Substitutions in a minibinder against a UspA domain-containing protein

A tyrosine marks the middle of this site on a UspA domain-containing protein from the TACK group. It shares a helix with several hydrophobic residues, next to a loop carrying a pair of leucines. All structures here are computed, and whether a change helps or hurts binding is a prediction that no measurement has checked.

Target sequence: MKKSLYMNILVPLDGSKYSEKALIHACEMAKNYQSRLILVYVVEKSIPINLLDRKEYLEILRKFGNKVLTKGKETATKRGVDSKIVMKEGNVSSEIIKLAKKEQCNMIIVGSKGLGSAARLFLGSVSNKLANNSTCSILIVK

Starting binder, 64 residues: SELEELVRILRKMSPELRKIVLKLIRRNIKDLEKLYEAFEEEGSEDEEFKNDIQEEIKEKKEEQ

Computed backbone of the complex, before any changes:
Amino acid sequence: MKKSLYMNILVPLDGSKYSEKALIHACEMAKNYQSRLILVYVVEKSIPINLLDRKEYLEILRKFGNKVLTKGKETATKRGVDSKIVMKEGNVSSEIIKLAKKEQCNMIIVGSKGLGSAARLFLGSVSNKLANNSTCSILIVK
Amino acid sequence: SELEELVRILRKMSPELRKIVLKLIRRNIKDLEKLYEAFEEEGSEDEEFKNDIQEEIKEKKEEQ
């Protein structure tokens, strides 16, 4: 129920071990604050033009995103946490920020890497953009 | 180049997603070999993905 500082917590997922670790931390926080989780996967529209059929590529990305979200909801349910899954298409950081506002999220919990990151960075590009541009609290799980 | 852009996009993907997308790439064996070399030259630490590229090359040779 909505009685605490973090009543809605947004958790971006991308199928990586980093986003899975972030989800587990989010579940622990949600139990403590009786918060609801919003699990989001963003299908990135940037497509290499030389890959193949655009429709087939997007369909594969959407199928993968649905698998990631379904697994995430199962994880939350097994841990006794209420969750909602959302799929968006577009720029990853922009869609996450917009969703956080729409759902009135008090916090976004993200992995330190994944979500479009290169292996050499301390923070992934998406996590960095969220930290710099979001108006709600950001928790980066290492 | 198109190859450099493809490498950048693939590096953003989780390992599971990259494996799926790799099978959608309908380029000839030479393009797959160039992709493998791009991951070697950049010092990629993802040995599993390099192995996946080699397996895709093997499968395409068997289709011929």

The binder's second helix lies along the target helix, with L17 against target L61 and F64, I20 against I60, V21 against the tyrosine, Y57, and L24 against L52, E56 and I60. Its first helix meets the target loop at P48, N50 and L51. Each mutant is made from, and compared with, the incumbent, meaning the best design so far.

With L6Q/L17F/E42R, predicted affinity falls, and the binder cannot be placed reliably. Glutamine replaces a leucine resting on target P48 and L51, while phenylalanine adds bulk beside target L61 and F64. Either could be responsible, and E42R, in the third helix, has no steady contact to disrupt.

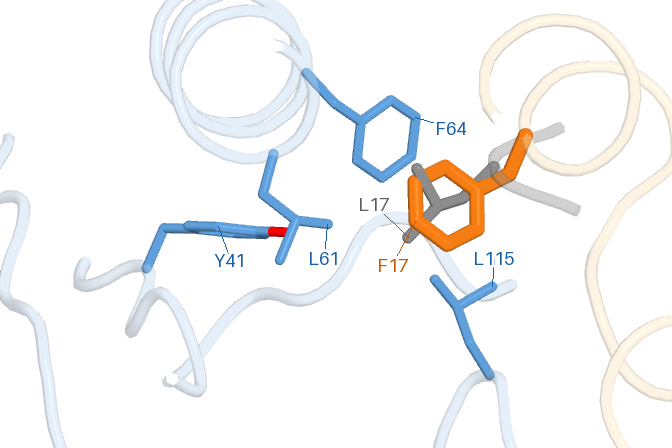
L17F beside target L61 and F64, with the old side chain gray, the new one orange and target residues blue. In every panel, a dashed line is a polar contact in that particular model; the text goes by what most predictions agree on, which may be fewer bonds.

S14Q/I20F/L24K scores below the incumbent and yields no dependable complex. Binder I20 and L24 normally cover target I60, so a large ring and a charge may fit poorly there, though their effects cannot be separated from the loop substitution at 14.

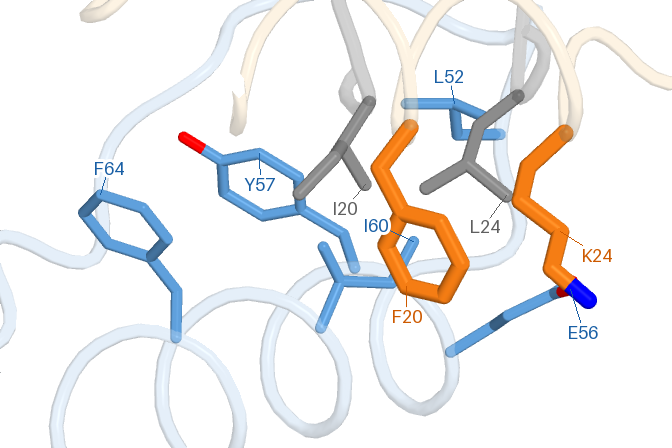
L24K and I20F with target L52, E56, Y57, I60 and F64.

L17I/L24Y/G43W leaves predicted binding about the same and is not kept. Isoleucine still meets target L61 and F64, tyrosine retains the leucine's partners and adds a hydrogen bond to target E56, and W43 makes no lasting contact. The binder shifts, gaining hydrogen bonds to the backbone of target G116 and D14, without net benefit.

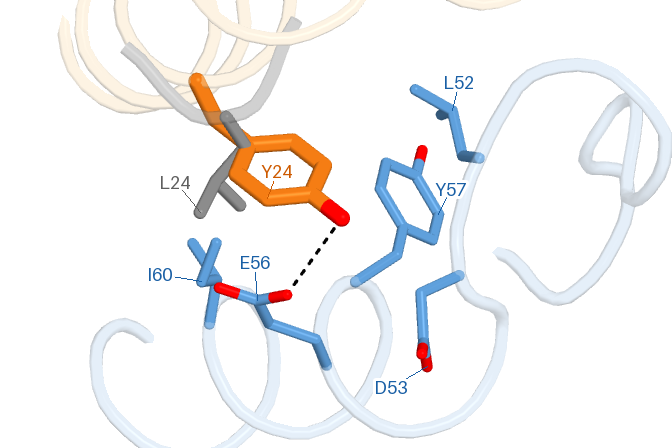
L24Y among target L52, D53, E56, Y57 and I60.

I25L scores about level with the incumbent, which stays. This second-helix position goes from grazing target L51 and L52 to resting against L52, and the binder shifts. The closer hydrophobic contact apparently adds little.

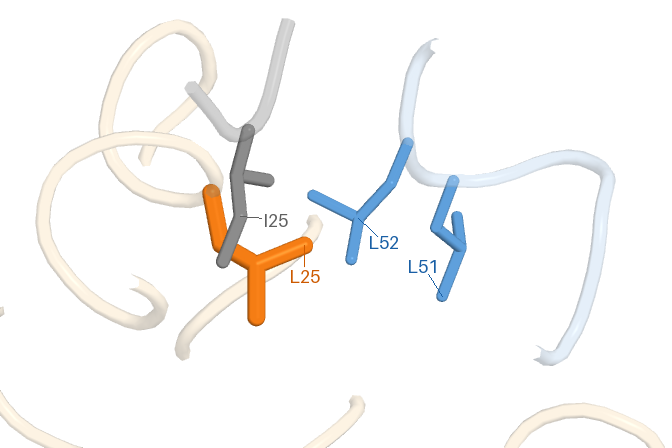
I25L next to target L51 and L52.

For S14M/V21Y, predicted binding is weaker, and the binding mode is uncertain. Binder V21 sits directly against target Y57, where another ring may lack room. Methionine also replaces a small polar residue near target D14, G15 and S16, so the blame may be shared.

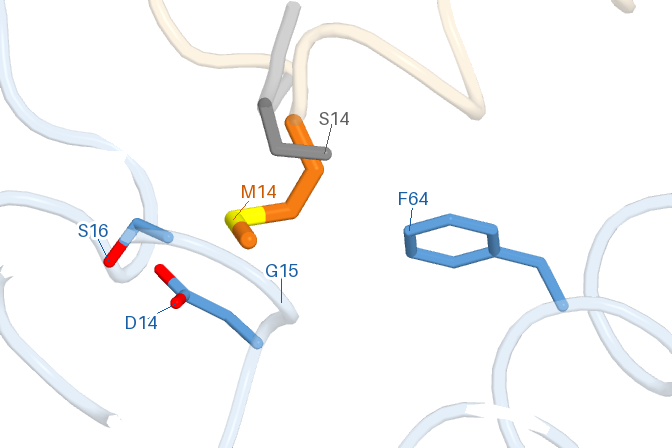
S14M overlaid on the earlier design's pose, with target D14, G15, S16 and F64.

E2R/R11F, both in the first helix, is disfavored by the calculation. It reverses the charge of the residue that hydrogen-bonds to target N50 and puts a ring where arginine skims target S117. Without a trustworthy model, the cause stays open.

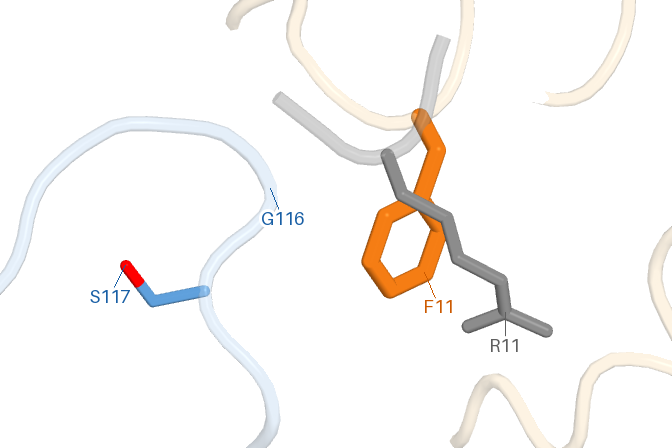
R11F near target G116 and S117.

S14K lowers predicted affinity and leaves the binder's placement unresolved. The serine only brushes target D14, G15, S16 and F64. Lysine might seem a natural partner for that aspartate, and the contacts do not explain the loss.

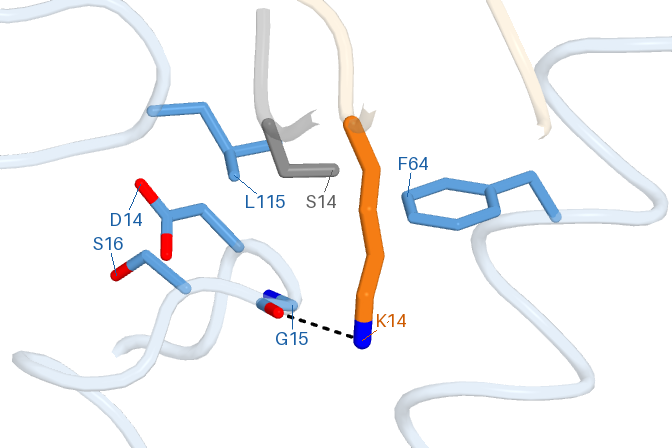
S14K with target D14, G15, S16, F64 and L115.

With R11Q, predicted affinity rises, making this the incumbent. Glutamine has no steady target contact, whereas arginine lightly touched S117. Elsewhere, binder R27 gains a salt bridge to target E56, S14 a hydrogen bond to the backbone of target D14, and E2 a contact with P48, while binder L6 and I9 lose L51 and P48, respectively. The benefit therefore looks indirect.

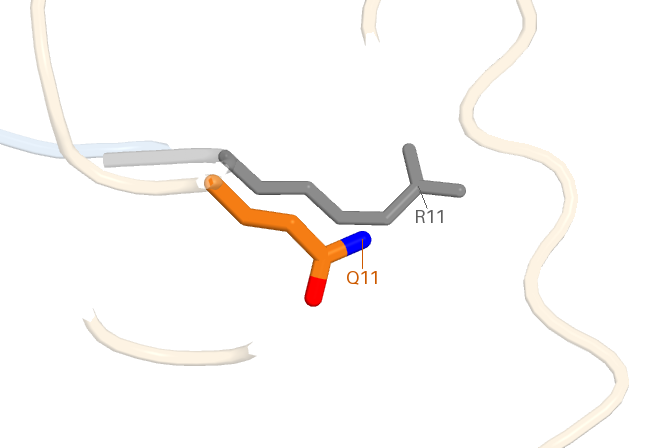
R11Q, with no target residue near enough to be drawn.

N28Q scores above the incumbent and is carried forward. The asparagine, late in the second helix, has no stable partner, but glutamine hydrogen-bonds to target E56 and the backbone of D53. Its extra methylene probably supplies the reach. Packing adjusts too: binder L3 meets target L51 as D31 leaves it, I29 meets L52, and L24 trades L52 for Y57.

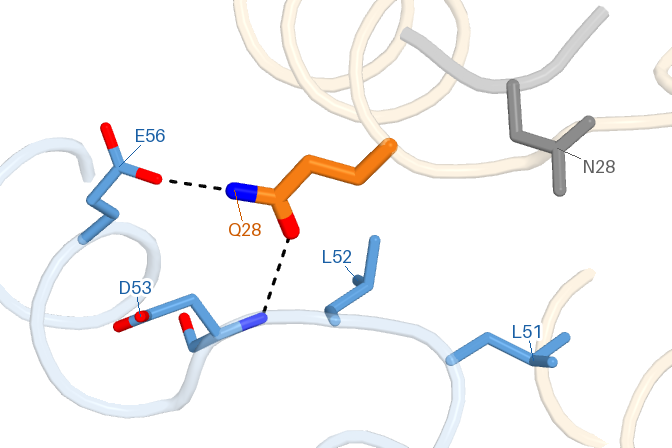
N28Q with target L51, L52, D53 and E56, the old binder overlaid on the new pose.

S14V makes predicted binding much weaker, with no convincing complex. In the incumbent, serine touches target S16 and hydrogen-bonds to the D14 backbone. Valine is nonpolar and branches close to the main chain, which may suit neither the binder's loop nor these polar neighbors.

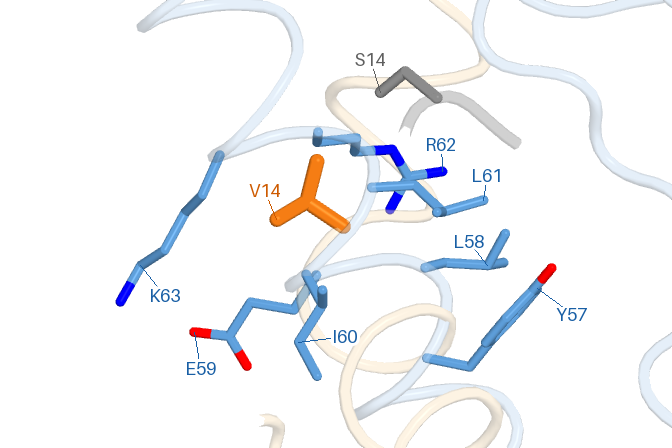
S14V overlaid on the earlier design's pose, with target residues Y57 through K63.

L17N/L24Q is strongly disfavored by the calculation, which finds no reliable binding mode. Binder L17 had covered target L61 and F64, and L24 had covered E56, Y57 and I60. Burying amides on this largely greasy surface is probably costly, though neither substitution is tested alone.

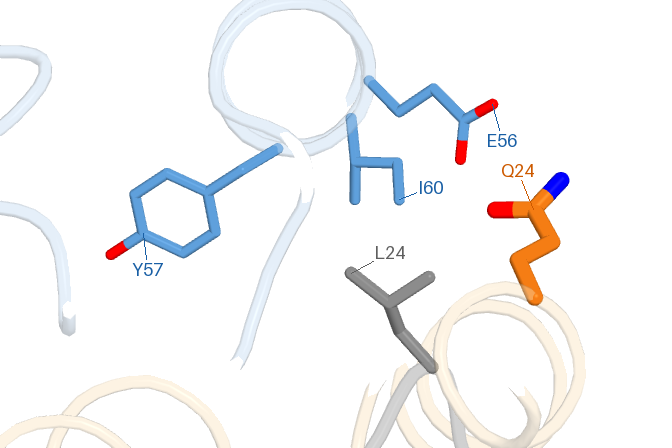
L24Q facing target E56, Y57 and I60.

For E2D/S44I, predicted binding is stronger, and both substitutions are kept. Glutamate at binder position 2 had touched target I49 and hydrogen-bonded to N50, while the shorter aspartate lies against P48 and L51. Loop position 44 has no steady target contact before or after. The visible change is at 2, but the gain belongs to the pair.

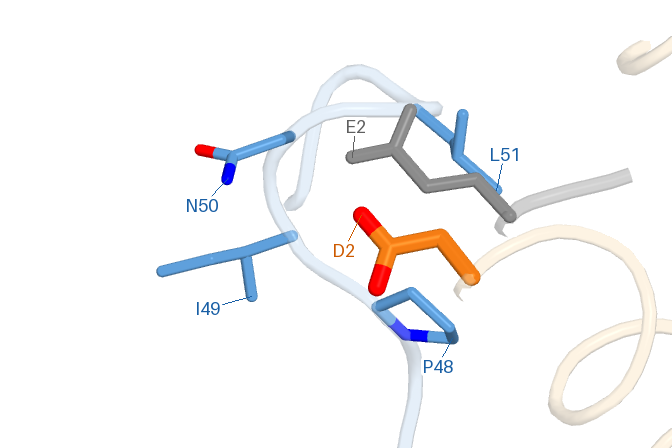
E2D beside target P48, I49, N50 and L51.

With L6F/L17W, predicted affinity falls steeply, and no dependable arrangement emerges. Rings replace the leucines on target L51 and on L61 and F64. Both remain hydrophobic, which suggests a problem of size or shape.

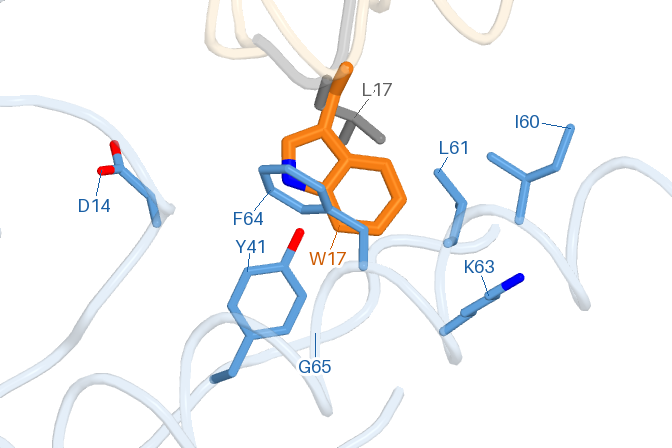
L17W overlaid on the earlier design's pose, near target Y41, I60, L61 and F64.

V21Y, this time alone, scores far below the incumbent. The binder cannot be positioned with confidence, but the likely reason is that valine fits closely against target Y57 and tyrosine holds the helices apart.

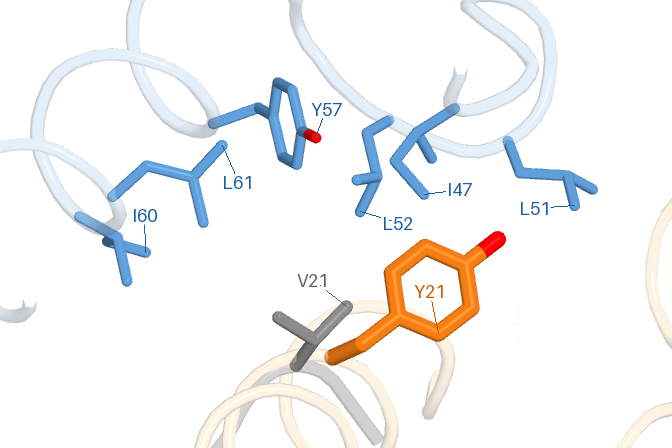
V21Y amid target I47, L51, L52, Y57, I60 and L61.

S14E/I20K/I25A is favored by the calculation and becomes the incumbent. Binder E14 gives up serine's hydrogen bond and lies against target G15 and F64. Position 20 moves from target F64 to I60, plausibly using lysine's hydrocarbon stem, and A25 only grazes L52, where isoleucine had packed. Binder E16 also gains a salt bridge to target K67, and L17 reaches I60. No single substitution can be credited.

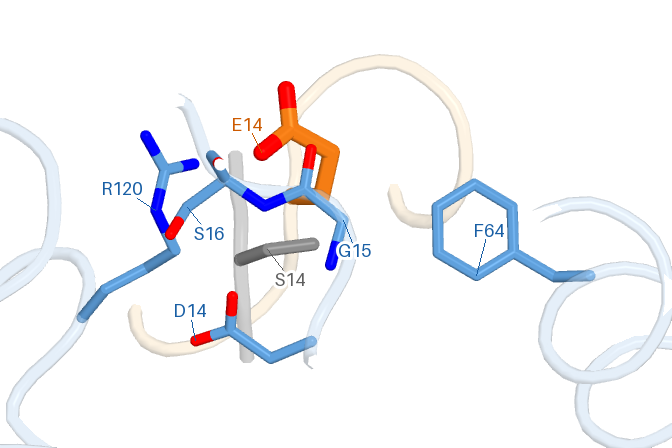
S14E with target D14, G15, S16, F64 and R120.

D2E/Q11R/Q28N restores starting residues, and predicted binding is much weaker. Binder position 2, which hydrogen-bonds to target N50 in the current incumbent, keeps that bond but loses L51. Position 11 still has no steady partner. N28 loses glutamine's contacts with target L52, D53 and E56, while binder E16 and I29 come away from F64 and L52. Given the earlier N28Q result, shortening 28 probably explains part of the drop.

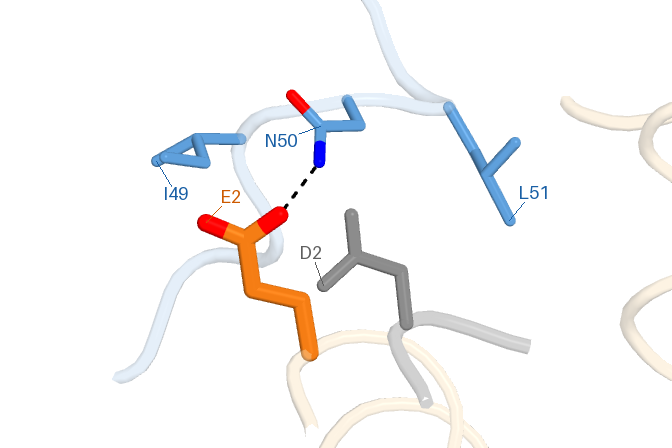
D2E beside target I49, N50 and L51.

The best design overall is E2D/R11Q/S14E/I20K/I25A/N28Q/S44I, with predicted binding far stronger than at the start and a confidently modelled interface.

Final sequence: SDLEELVRILQKMEPELRKKVLKLARRQIKDLEKLYEAFEEEGIEDEEFKNDIQEEIKEKKEEQ

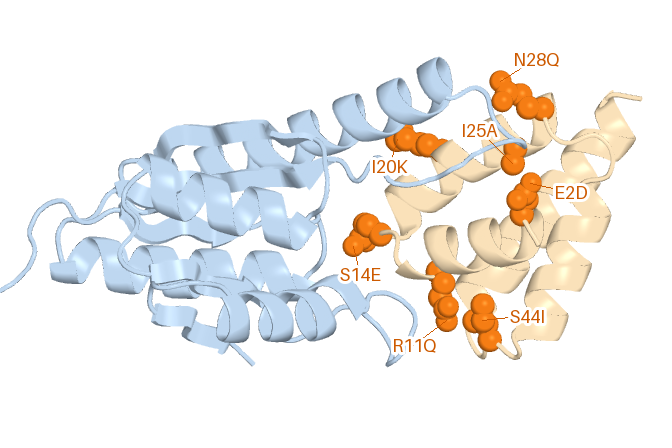
The whole final complex, with the target pale blue, the binder pale orange and side chains that differ from the start as orange spheres.

Against this target, the predictions favor a helix with a compact hydrophobic face: leucine or isoleucine at binder position 17 for target L61 and F64, valine at 21 for Y57, and leucine at 24, where tyrosine also appears tolerated. Binder L3, L6 and I29 cover the target's L51 and L52. Around this core, they favor polar side chains with enough reach, most clearly Q28 for target D53 and E56, alongside salt bridges from binder R27 to E56 and from binder E16 to K67. Glutamine is preferred to arginine at 11, while D2, E14, K20, A25 and I44 are supported only in combination.

The calculations argue most directly against tyrosine at binder position 21 and lysine or valine at 14. Aromatic rings at 6, 17 or 20, amides at 6, 17 or 24, and lysine at 24 also look worth avoiding, though that evidence comes from mutants with several substitutions.